# A nanobody against the N-terminal strand and helices of YoeB

The nanobody covered a surface of the bacterial endoribonuclease YoeB that ran from the N-terminal strand onto neighbouring helices, mixing aromatic and aliphatic side chains with several basic ones. All structures and binding effects described here were computed, and none was measured.

Target sequence: MKNKHFTENGWKDYLFQKQNDREILKKINLLIADICENGTTGIGKPEPLTGRMEGCWSRRINDKDRLVYCMDDDNIYILSCRFHDD

Starting nanobody: EVQLQESGGGLVQAGGSLRLSCAASGSIAGAALIGWYRQAPGKQREVVAVIFTGGDPKYVDSVKGRFTISRDNAKNTVYLQMNSLKPEDTAVYYCNVEFLDDDGTEEWGKGTLVTVSS

Folding the sequences together gives this model.
Amino acid sequence: MKNKHFTENGWKDYLFQKQNDREILKKINLLIADICENGTTGIGKPEPLTGRMEGCWSRRINDKDRLVYCMDDDNIYILSCRFHDD
Amino acid sequence: EVQLQESGGGLVQAGGSLRLSCAASGSIAGAALIGWYRQAPGKQREVVAVIFTGGDPKYVDSVKGRFTISRDNAKNTVYLQMNSLKPEDTAVYYCNVEFLDDDGTEEWGKGTLVTVSS
Repeated sequence: MKNKHFTENGWKDYLFQKQNDREILKKINLLIADICENGTTGIGKPEPLTGRMEGCWSRRINDKDRLVYCMDDDNIYILSCRFHDD
Repeated sequence: EVQLQESGGGLVQAGGSLRLSCAASGSIAGAALIGWYRQAPGKQREVVAVIFTGGDPKYVDSVKGRFTISRDNAKNTVYLQMNSLKPEDTAVYYCNVEFLDDDGTEEWGKGTLVTVSS
């Protein structure tokens, strides 16, 4: 349906979770699939972001971690899938 | 149940090339992620190269420009072309597939040894 693109930070987050937490990775994969199907509605409490991230959305992975993405008609861009306090 | 079988490992001199293949017993078209990982003796398994379905290949910095990952969905096969090999590339190379399903299924191959002599 849509093409997936990971930014450098997004793919490093994904691989970190693959190495460290199978349950988090499973959730990330389900969220990405839901985003491909539904865009800005669906599981994980989709919320629009504001400020410098305006035009992007988040989905909840767990209490701490969020999947941050933006999209156009044909593409999904994964910017982050791990909490970053920096 | 998809099973993965790696081939193409062996002994090669530094500066040489090898091509690894990973044949899957079933369809990998529905995979979320397909990739190659390696483990040197005494070290943790590390990512080498991955393809996100619907995305561009990604590489660890130490292999950029030297290694190329590719896939042939019709043959259910993933390849790793390794050029300009260095002794530090010596490791067991593993193929991995992450399936996009509710169970979070992943499959690992048994590994193929690559030894790069100086």

Residues are numbered sequentially along each chain, without an antibody numbering scheme. Each mutant was compared with the parent sequence, meaning the best design up to that point.

## The strand and the helical face

The first mutation changed binder lysine 58 to glutamine in CDR2, where the lysine hydrogen-bonded to the backbone of target Phe6 and lay against Trp11. Computed binding went down. Glutamine kept the Trp11 contact but lost the bond, perhaps for lack of reach, and binder residues 53 and 54 lost their backbone bonds to target Lys4.

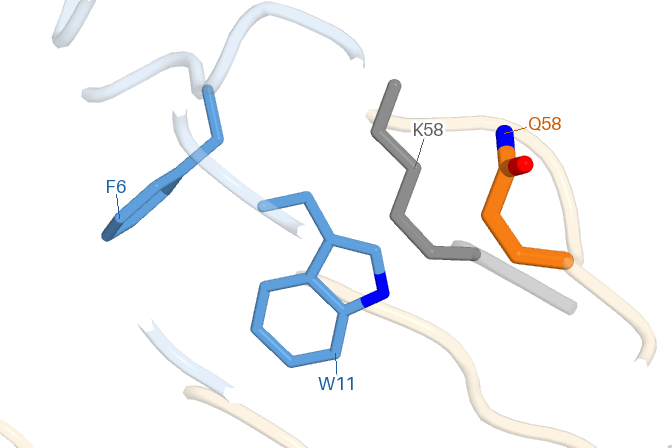
Lysine 58 to glutamine near target Phe6 and Trp11, with the old side chain gray, the new one orange and target residues blue. Dashes in these pictures mark polar contacts in a single prediction; the discussion ignores those that don't recur across predictions.

One mutant combined alanine 32 to isoleucine in CDR1, glycine 54 to proline in CDR2 and leucine 100 to valine in CDR3. On the target, the alanine grazed Asn29, the glycine made a backbone bond with Lys4, and the leucine touched Asn29 and Ala33. The combination was predicted to improve binding greatly and became the parent sequence. Binder Ile32 reached target Lys4, Asn29 and Ile32, Pro54 kept the backbone bond while adding Met1, and Val100 met Asn29 and Leu30. Fuller packing and a stiffer CDR2 were plausible reasons, though no single mutation could be credited.

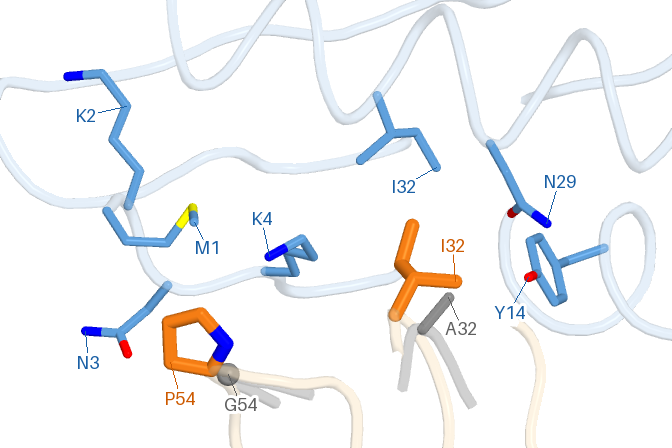
Glycine 54 to proline and alanine 32 to isoleucine, with target Met1 to Lys4, Tyr14, Asn29 and Ile32.

Proline 54 to glycine came with lysine 58 to glutamate and glutamate 98 to aspartate. The original residues contacted target Met1 and Lys4, Phe6 and Trp11, and Lys18 and Arg22, respectively. This mutant scored below the parent sequence. Asp98 kept both salt bridges and Glu58 hydrogen-bonded to Trp11, but the Met1 contact, the Phe6 bond and some packing by binder Ile32 disappeared, which may together have explained the decline.

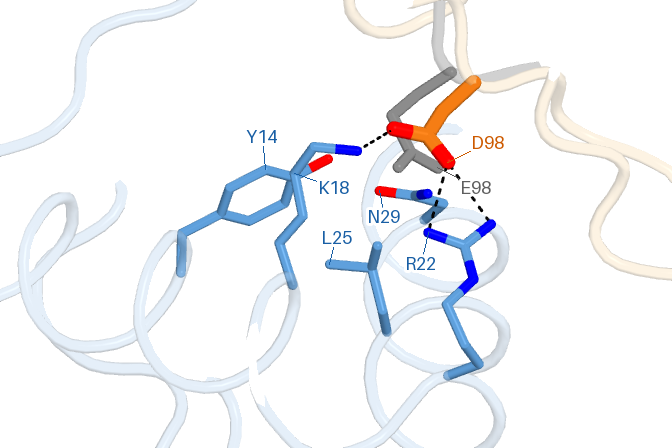
Glutamate 98 to aspartate, with target Tyr14, Lys18, Arg22, Leu25 and Asn29.

Isoleucine 32 to serine, glutamate 98 to aspartate and glutamate 106 to glycine altered the residue packed against target Lys4, Asn29 and Ile32, plus two acids paired with Lys18 and Arg22. Computed binding fell sharply. The pose shifted, Ser32 and Gly106 hardly reached the target, and Asp98 engaged Tyr14 and Lys18 without Arg22. Losing hydrophobic bulk and charge pairing together was the likely cause.

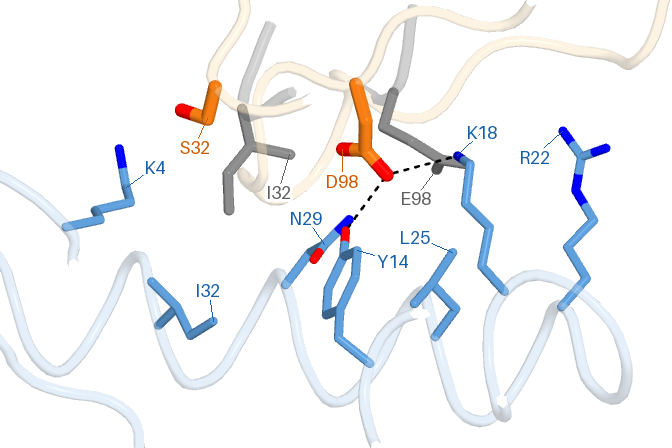
Glutamate 98 to aspartate and isoleucine 32 to serine, with target residues including Lys4, Tyr14, Lys18, Arg22 and Ile32.

Lysine 58 to glutamine was then tried in the current parent sequence, where the lysine bonded to the target Phe6 backbone and touched Phe6 and Trp11. It was expected to reduce affinity. Only the Trp11 contact survived, again suggesting that the bond to the strand mattered.

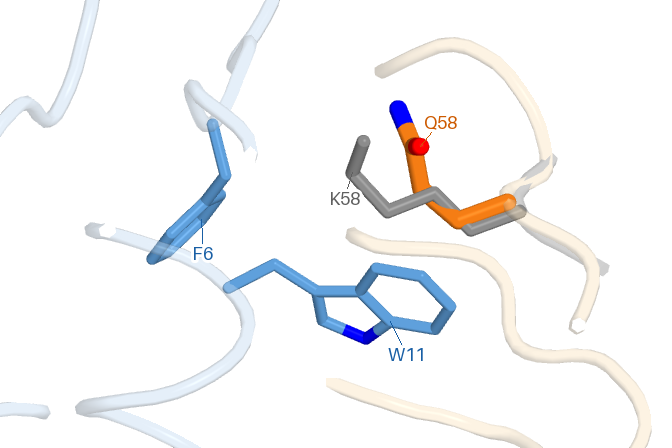
Lysine 58 to glutamine beside target Phe6 and Trp11.

## CDR3 and the basic patch

Threonine 105 to glutamate replaced a CDR3 residue that only brushed target Arg22. The mutation was predicted to impair binding. The glutamate formed no salt bridge despite the nearby positive charge, and binder Lys58 and Asp102 lost their bonds to target Phe6 and Lys26. The local contacts did not explain those distant changes.

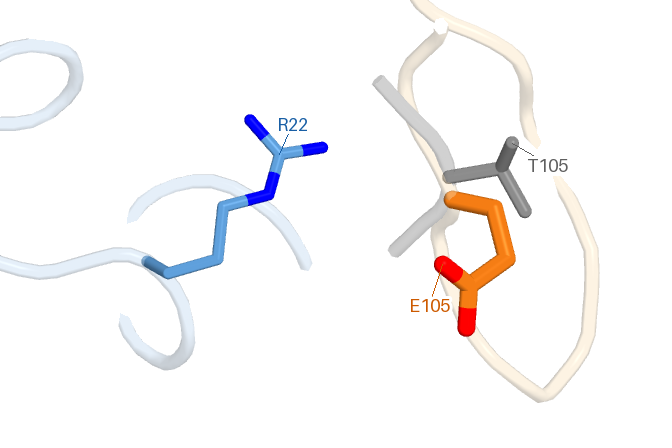
Threonine 105 to glutamate near target Arg22.

The next mutant carried isoleucine 32 to leucine, glutamate 98 to lysine and aspartate 103 to phenylalanine. The isoleucine packed against target Lys4, Asn29 and Ile32, the glutamate bridged Lys18 and Arg22, and the aspartate lay at the fringe near Lys26. It scored far below the parent sequence, and the complex could not be modelled reliably. A lysine facing two positive charges was a natural suspect, but its effect was not isolated.

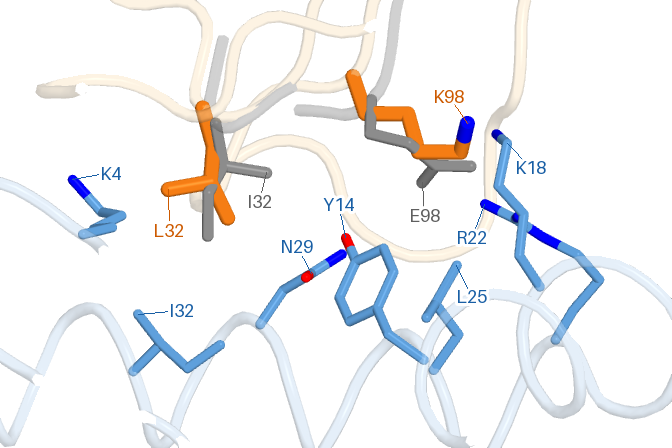
Isoleucine 32 to leucine and glutamate 98 to lysine, laid onto the earlier pose, with target residues including Lys4, Lys18, Arg22, Asn29 and Ile32.

## CDR2, the aromatic patch and the strand edge

Phenylalanine 52 to leucine changed a CDR2 ring nestled among target Lys4, Phe6, Trp11 and Tyr14. It was predicted to be very damaging. Leucine retained only Lys4 and Phe6, apparently too small to span the aromatic patch.

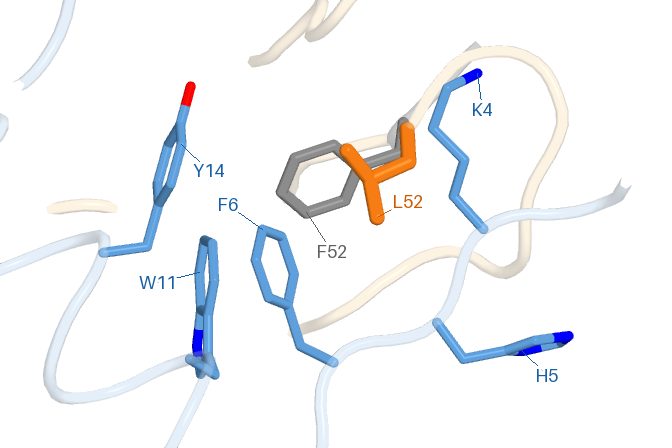
Phenylalanine 52 to leucine, with target Lys4, His5, Phe6, Trp11 and Tyr14.

Binder Asp56 made only glancing contact with target Lys4 and His5. With aspartate 56 to phenylalanine, computed binding went down. The ring did settle against target Asn3 and His5, so the contacts offered no clear explanation, although removing an acid near a basic surface may have carried a cost.

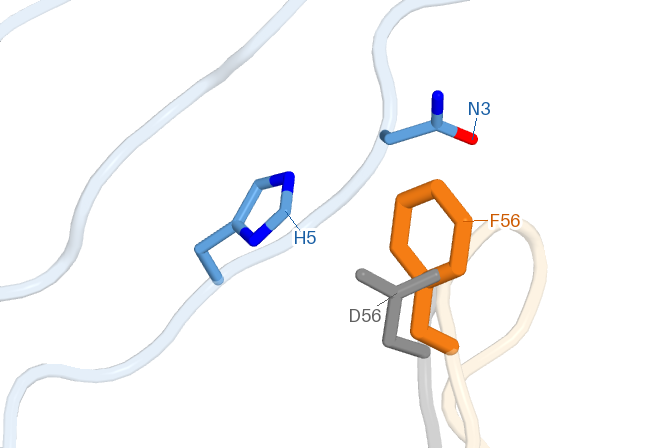
Aspartate 56 to phenylalanine beside target Asn3 and His5.

Phenylalanine 52 to isoleucine put a branched side chain in place of the ring touching target Lys4, Phe6, Trp11 and Tyr14. This was expected to reduce affinity substantially. Isoleucine reached only Phe6. Both aliphatic replacements had lost Trp11 and Tyr14, suggesting that the site needed a broad, flat ring as well as hydrophobicity.

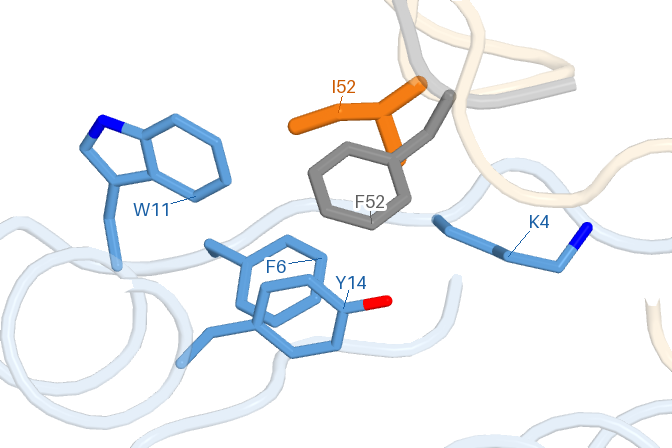
Phenylalanine 52 to isoleucine, with target Lys4, Phe6, Trp11 and Tyr14.

Threonine 53 to valine exchanged a hydroxyl for a methyl group on a residue that bonded to target Lys4 through its backbone. The mutation was predicted to be advantageous and joined the parent sequence. The bond persisted, and binder Asp56 gained a backbone-to-backbone bond with Lys4. Since the valine side chain made no target contact, it probably acted by shaping CDR2 against the strand.

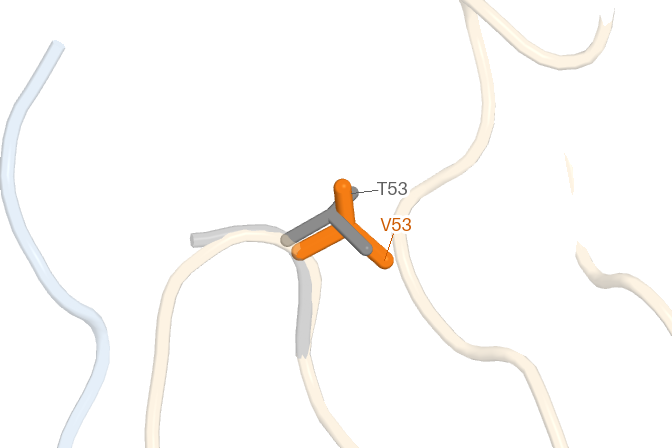
Threonine 53 to valine, with no target residue close enough to be drawn.

Proline 54 to valine altered the residue that lay against target Met1 and Asn3 and shared a backbone bond with Lys4. Computed binding dropped steeply. Valine touched His5 instead and lost the bond, while binder Val47 and Val50 left target Leu15 and Trp11. Glycine and proline had both kept that bond, so a β-branched residue may have suited this bend poorly.

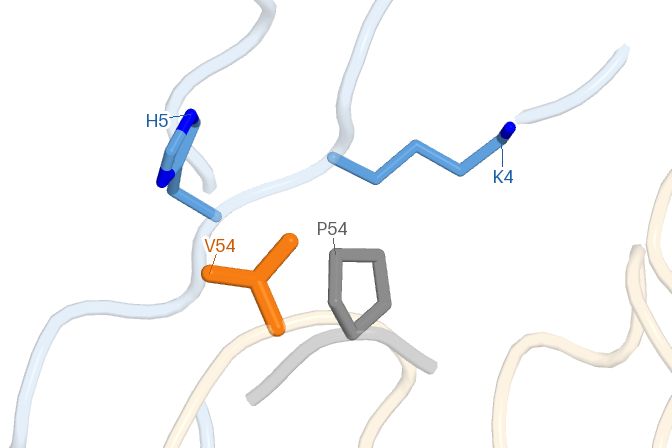
Proline 54 to valine, with the old binder laid onto the new pose beside target Lys4 and His5.

Leucine 33 to serine, proline 54 to isoleucine and glycine 104 to alanine were made together. The leucine touched target Trp11, the proline held the N-terminal residues, and the glycine backbone bonded to Arg22. The set was predicted to impair binding severely and gave no trustworthy pose. Another β-branched residue at 54 may have contributed, but the other mutations could not be excluded.

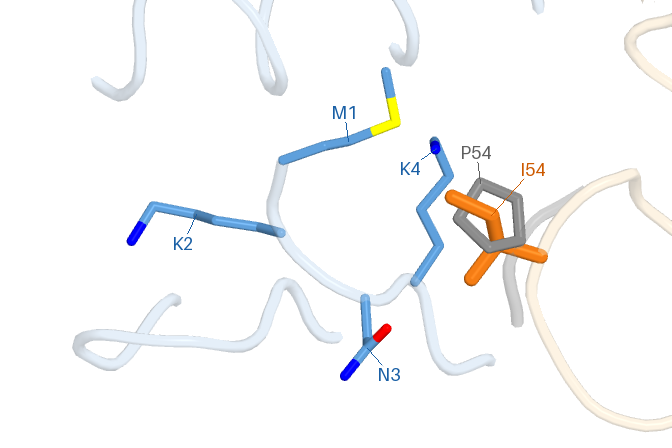
Proline 54 to isoleucine, with target Met1, Lys2, Asn3 and Lys4.

## CDR1 and the surrounding loops

Isoleucine 32 to leucine, on its own, moved a branch point in the side chain packed against target Lys4, Asn29 and Ile32. The mutant scored well below the parent sequence. Leucine missed target Ile32, and binder Phe52 lost Trp11 and Tyr14. The exact shape at 32 seemed to help seat the ring, and a new salt bridge from binder Lys58 to target Glu8 did not compensate.

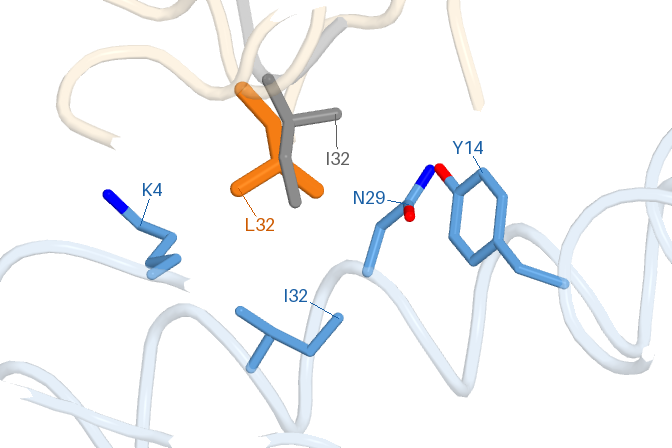
Isoleucine 32 to leucine, with target Lys4, Tyr14, Asn29 and Ile32.

Lysine 58 to methionine removed the amine that bonded to the target Phe6 backbone while preserving a long chain beside Trp11. Computed binding declined. Methionine kept the packing but could not make the bond, and every replacement tried at 58 had lacked that same interaction.

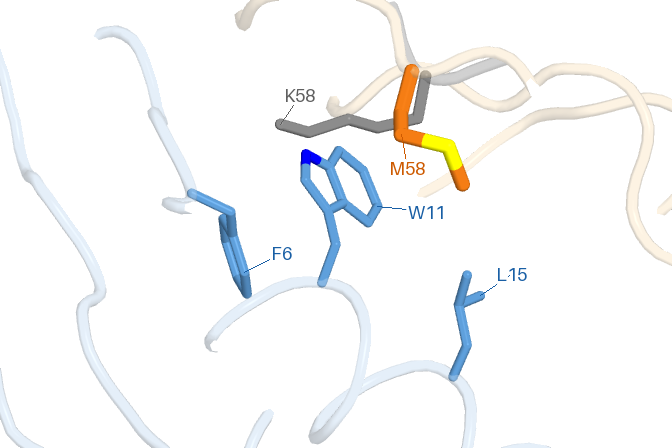
Lysine 58 to methionine near target Phe6, Trp11 and Leu15.

Valine 53 to asparagine accompanied aspartate 101 to asparagine and aspartate 103 to tyrosine. The valine backbone bonded to target Lys4, while both acids lay loosely near Lys26. The trio was predicted to be highly damaging. Asn53 kept its bond and neither CDR3 replacement gained a firm contact, while binder Phe52 lost target Tyr14 and Asp102 lost Lys26. Altered loop shape or reduced negative charge could have been responsible.

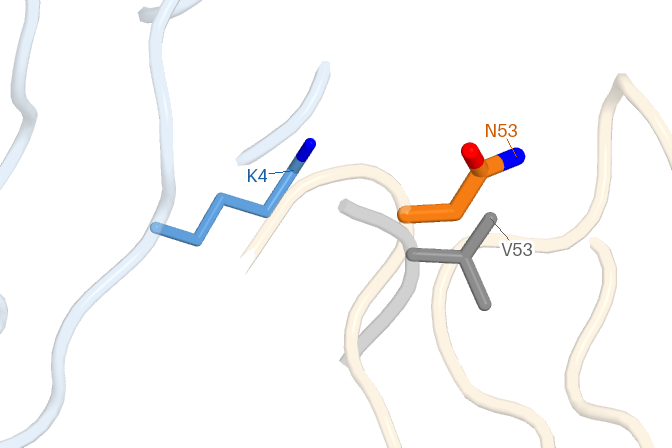
Valine 53 to asparagine beside target Lys4.

Leucine 33 to aspartate placed a charge in CDR1 where the leucine had rested against target Trp11. It was expected to enhance affinity and was carried into the parent sequence. Asp33 formed a salt bridge with target Lys18, which gave up its bonds to binder Asn96 and Glu106, and binder Val47 gained packing against Lys18 and Gln19. Pairing the lysine from this position apparently outweighed the lost hydrophobic contact.

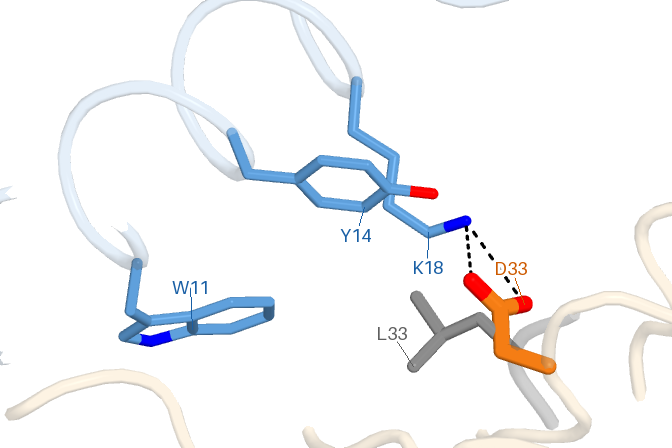
Leucine 33 to aspartate, with target Trp11, Tyr14 and Lys18.

Glycine 55 to glutamate, aspartate 103 to asparagine and glycine 104 to arginine changed peripheral residues, the first near target Asn3 and Lys4, the others near Lys26 and, for Gly104, Arg22. Computed binding went down markedly. None of the replacements held a stable contact, and binder Phe52 lost target Trp11 while Val53 lost Lys4. Replacing flexible glycines may have distorted the loops, and a more positive CDR3 probably suited the basic helix poorly.

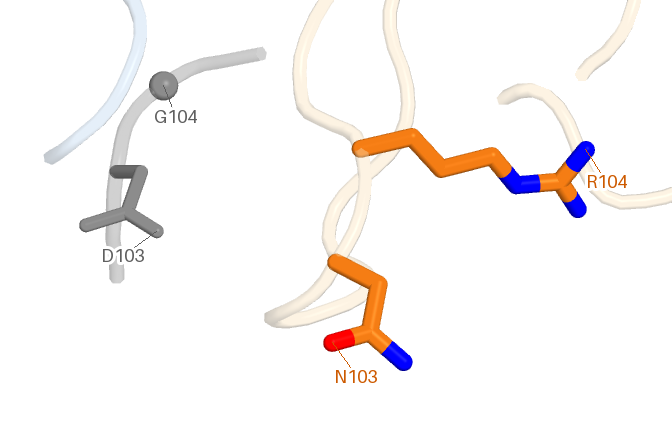
Glycine 104 to arginine and aspartate 103 to asparagine, with the old binder laid onto the new pose and no target residue close enough to be drawn.

Lysine 58 to methionine was combined with valine 100 to arginine and glutamate 106 to aspartate. On the target, the lysine engaged Phe6 and Trp11, the valine Asn29 and Leu30, and the glutamate Arg22. This mutant scored far below the parent sequence. Asp106 kept the salt bridge, but Met58 lost Phe6, Arg100 merely skimmed Met1, and binder Ile32 lost packing. Binder Asp61 also came near the like-charged target Glu8, so several small defects may have added up.

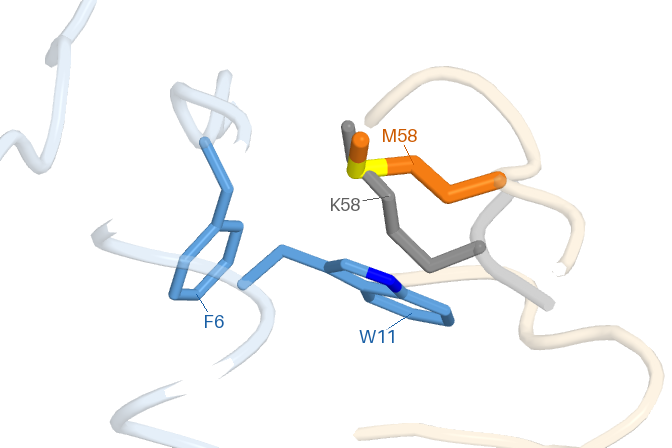
Lysine 58 to methionine beside target Phe6 and Trp11.

## The whole interface

The best design carried alanine 32 to isoleucine, leucine 33 to aspartate, threonine 53 to valine, glycine 54 to proline and leucine 100 to valine. Its predicted binding was far better than that of the starting nanobody, and its interface was modelled with confidence.

Final nanobody: EVQLQESGGGLVQAGGSLRLSCAASGSIAGAIDIGWYRQAPGKQREVVAVIFVPGDPKYVDSVKGRFTISRDNAKNTVYLQMNSLKPEDTAVYYCNVEFVDDDGTEEWGKGTLVTVSS

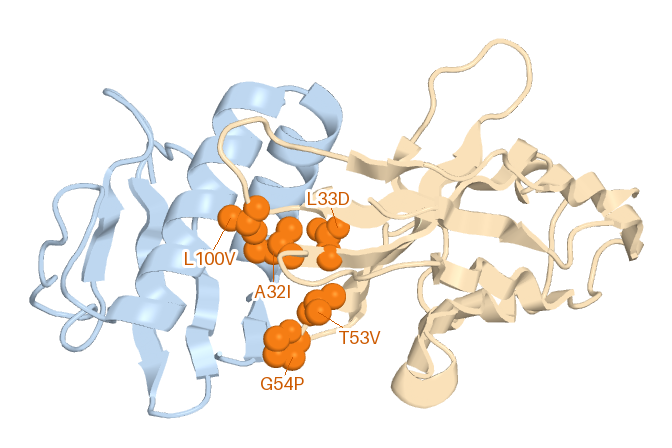
The final complex, with the target pale blue, the binder pale orange and side chains that differ from the start as orange spheres.

The predictions favored a binder that gripped the N-terminal strand, filled the aromatic patch and offered acids to the basic helical face. Along the strand, they favored Val53 and Pro54, which with Asp56 made backbone bonds to target Lys4, and a lysine at 58 to reach the Phe6 backbone. The main packing came from phenylalanine at 52, against target Phe6, Trp11 and Tyr14, and isoleucine at 32, against target Lys4, Asn29 and Ile32. Binder Val47, Val50 and Val100 supplied compact hydrophobic support. Binder Asp33, Glu98 and Glu106 paired with target Lys18 and Arg22.

The predictions argued against aliphatic residues at 52, leucine at 32, β-branching at 54 and loss of the amine at 58. Making CDR3 less negative also looked unfavorable, although that evidence came only from combined mutations. Adding an acid or a ring at the rim brought no computed gain at 105 or 56, whereas the acid at 33 had a specific partner within reach.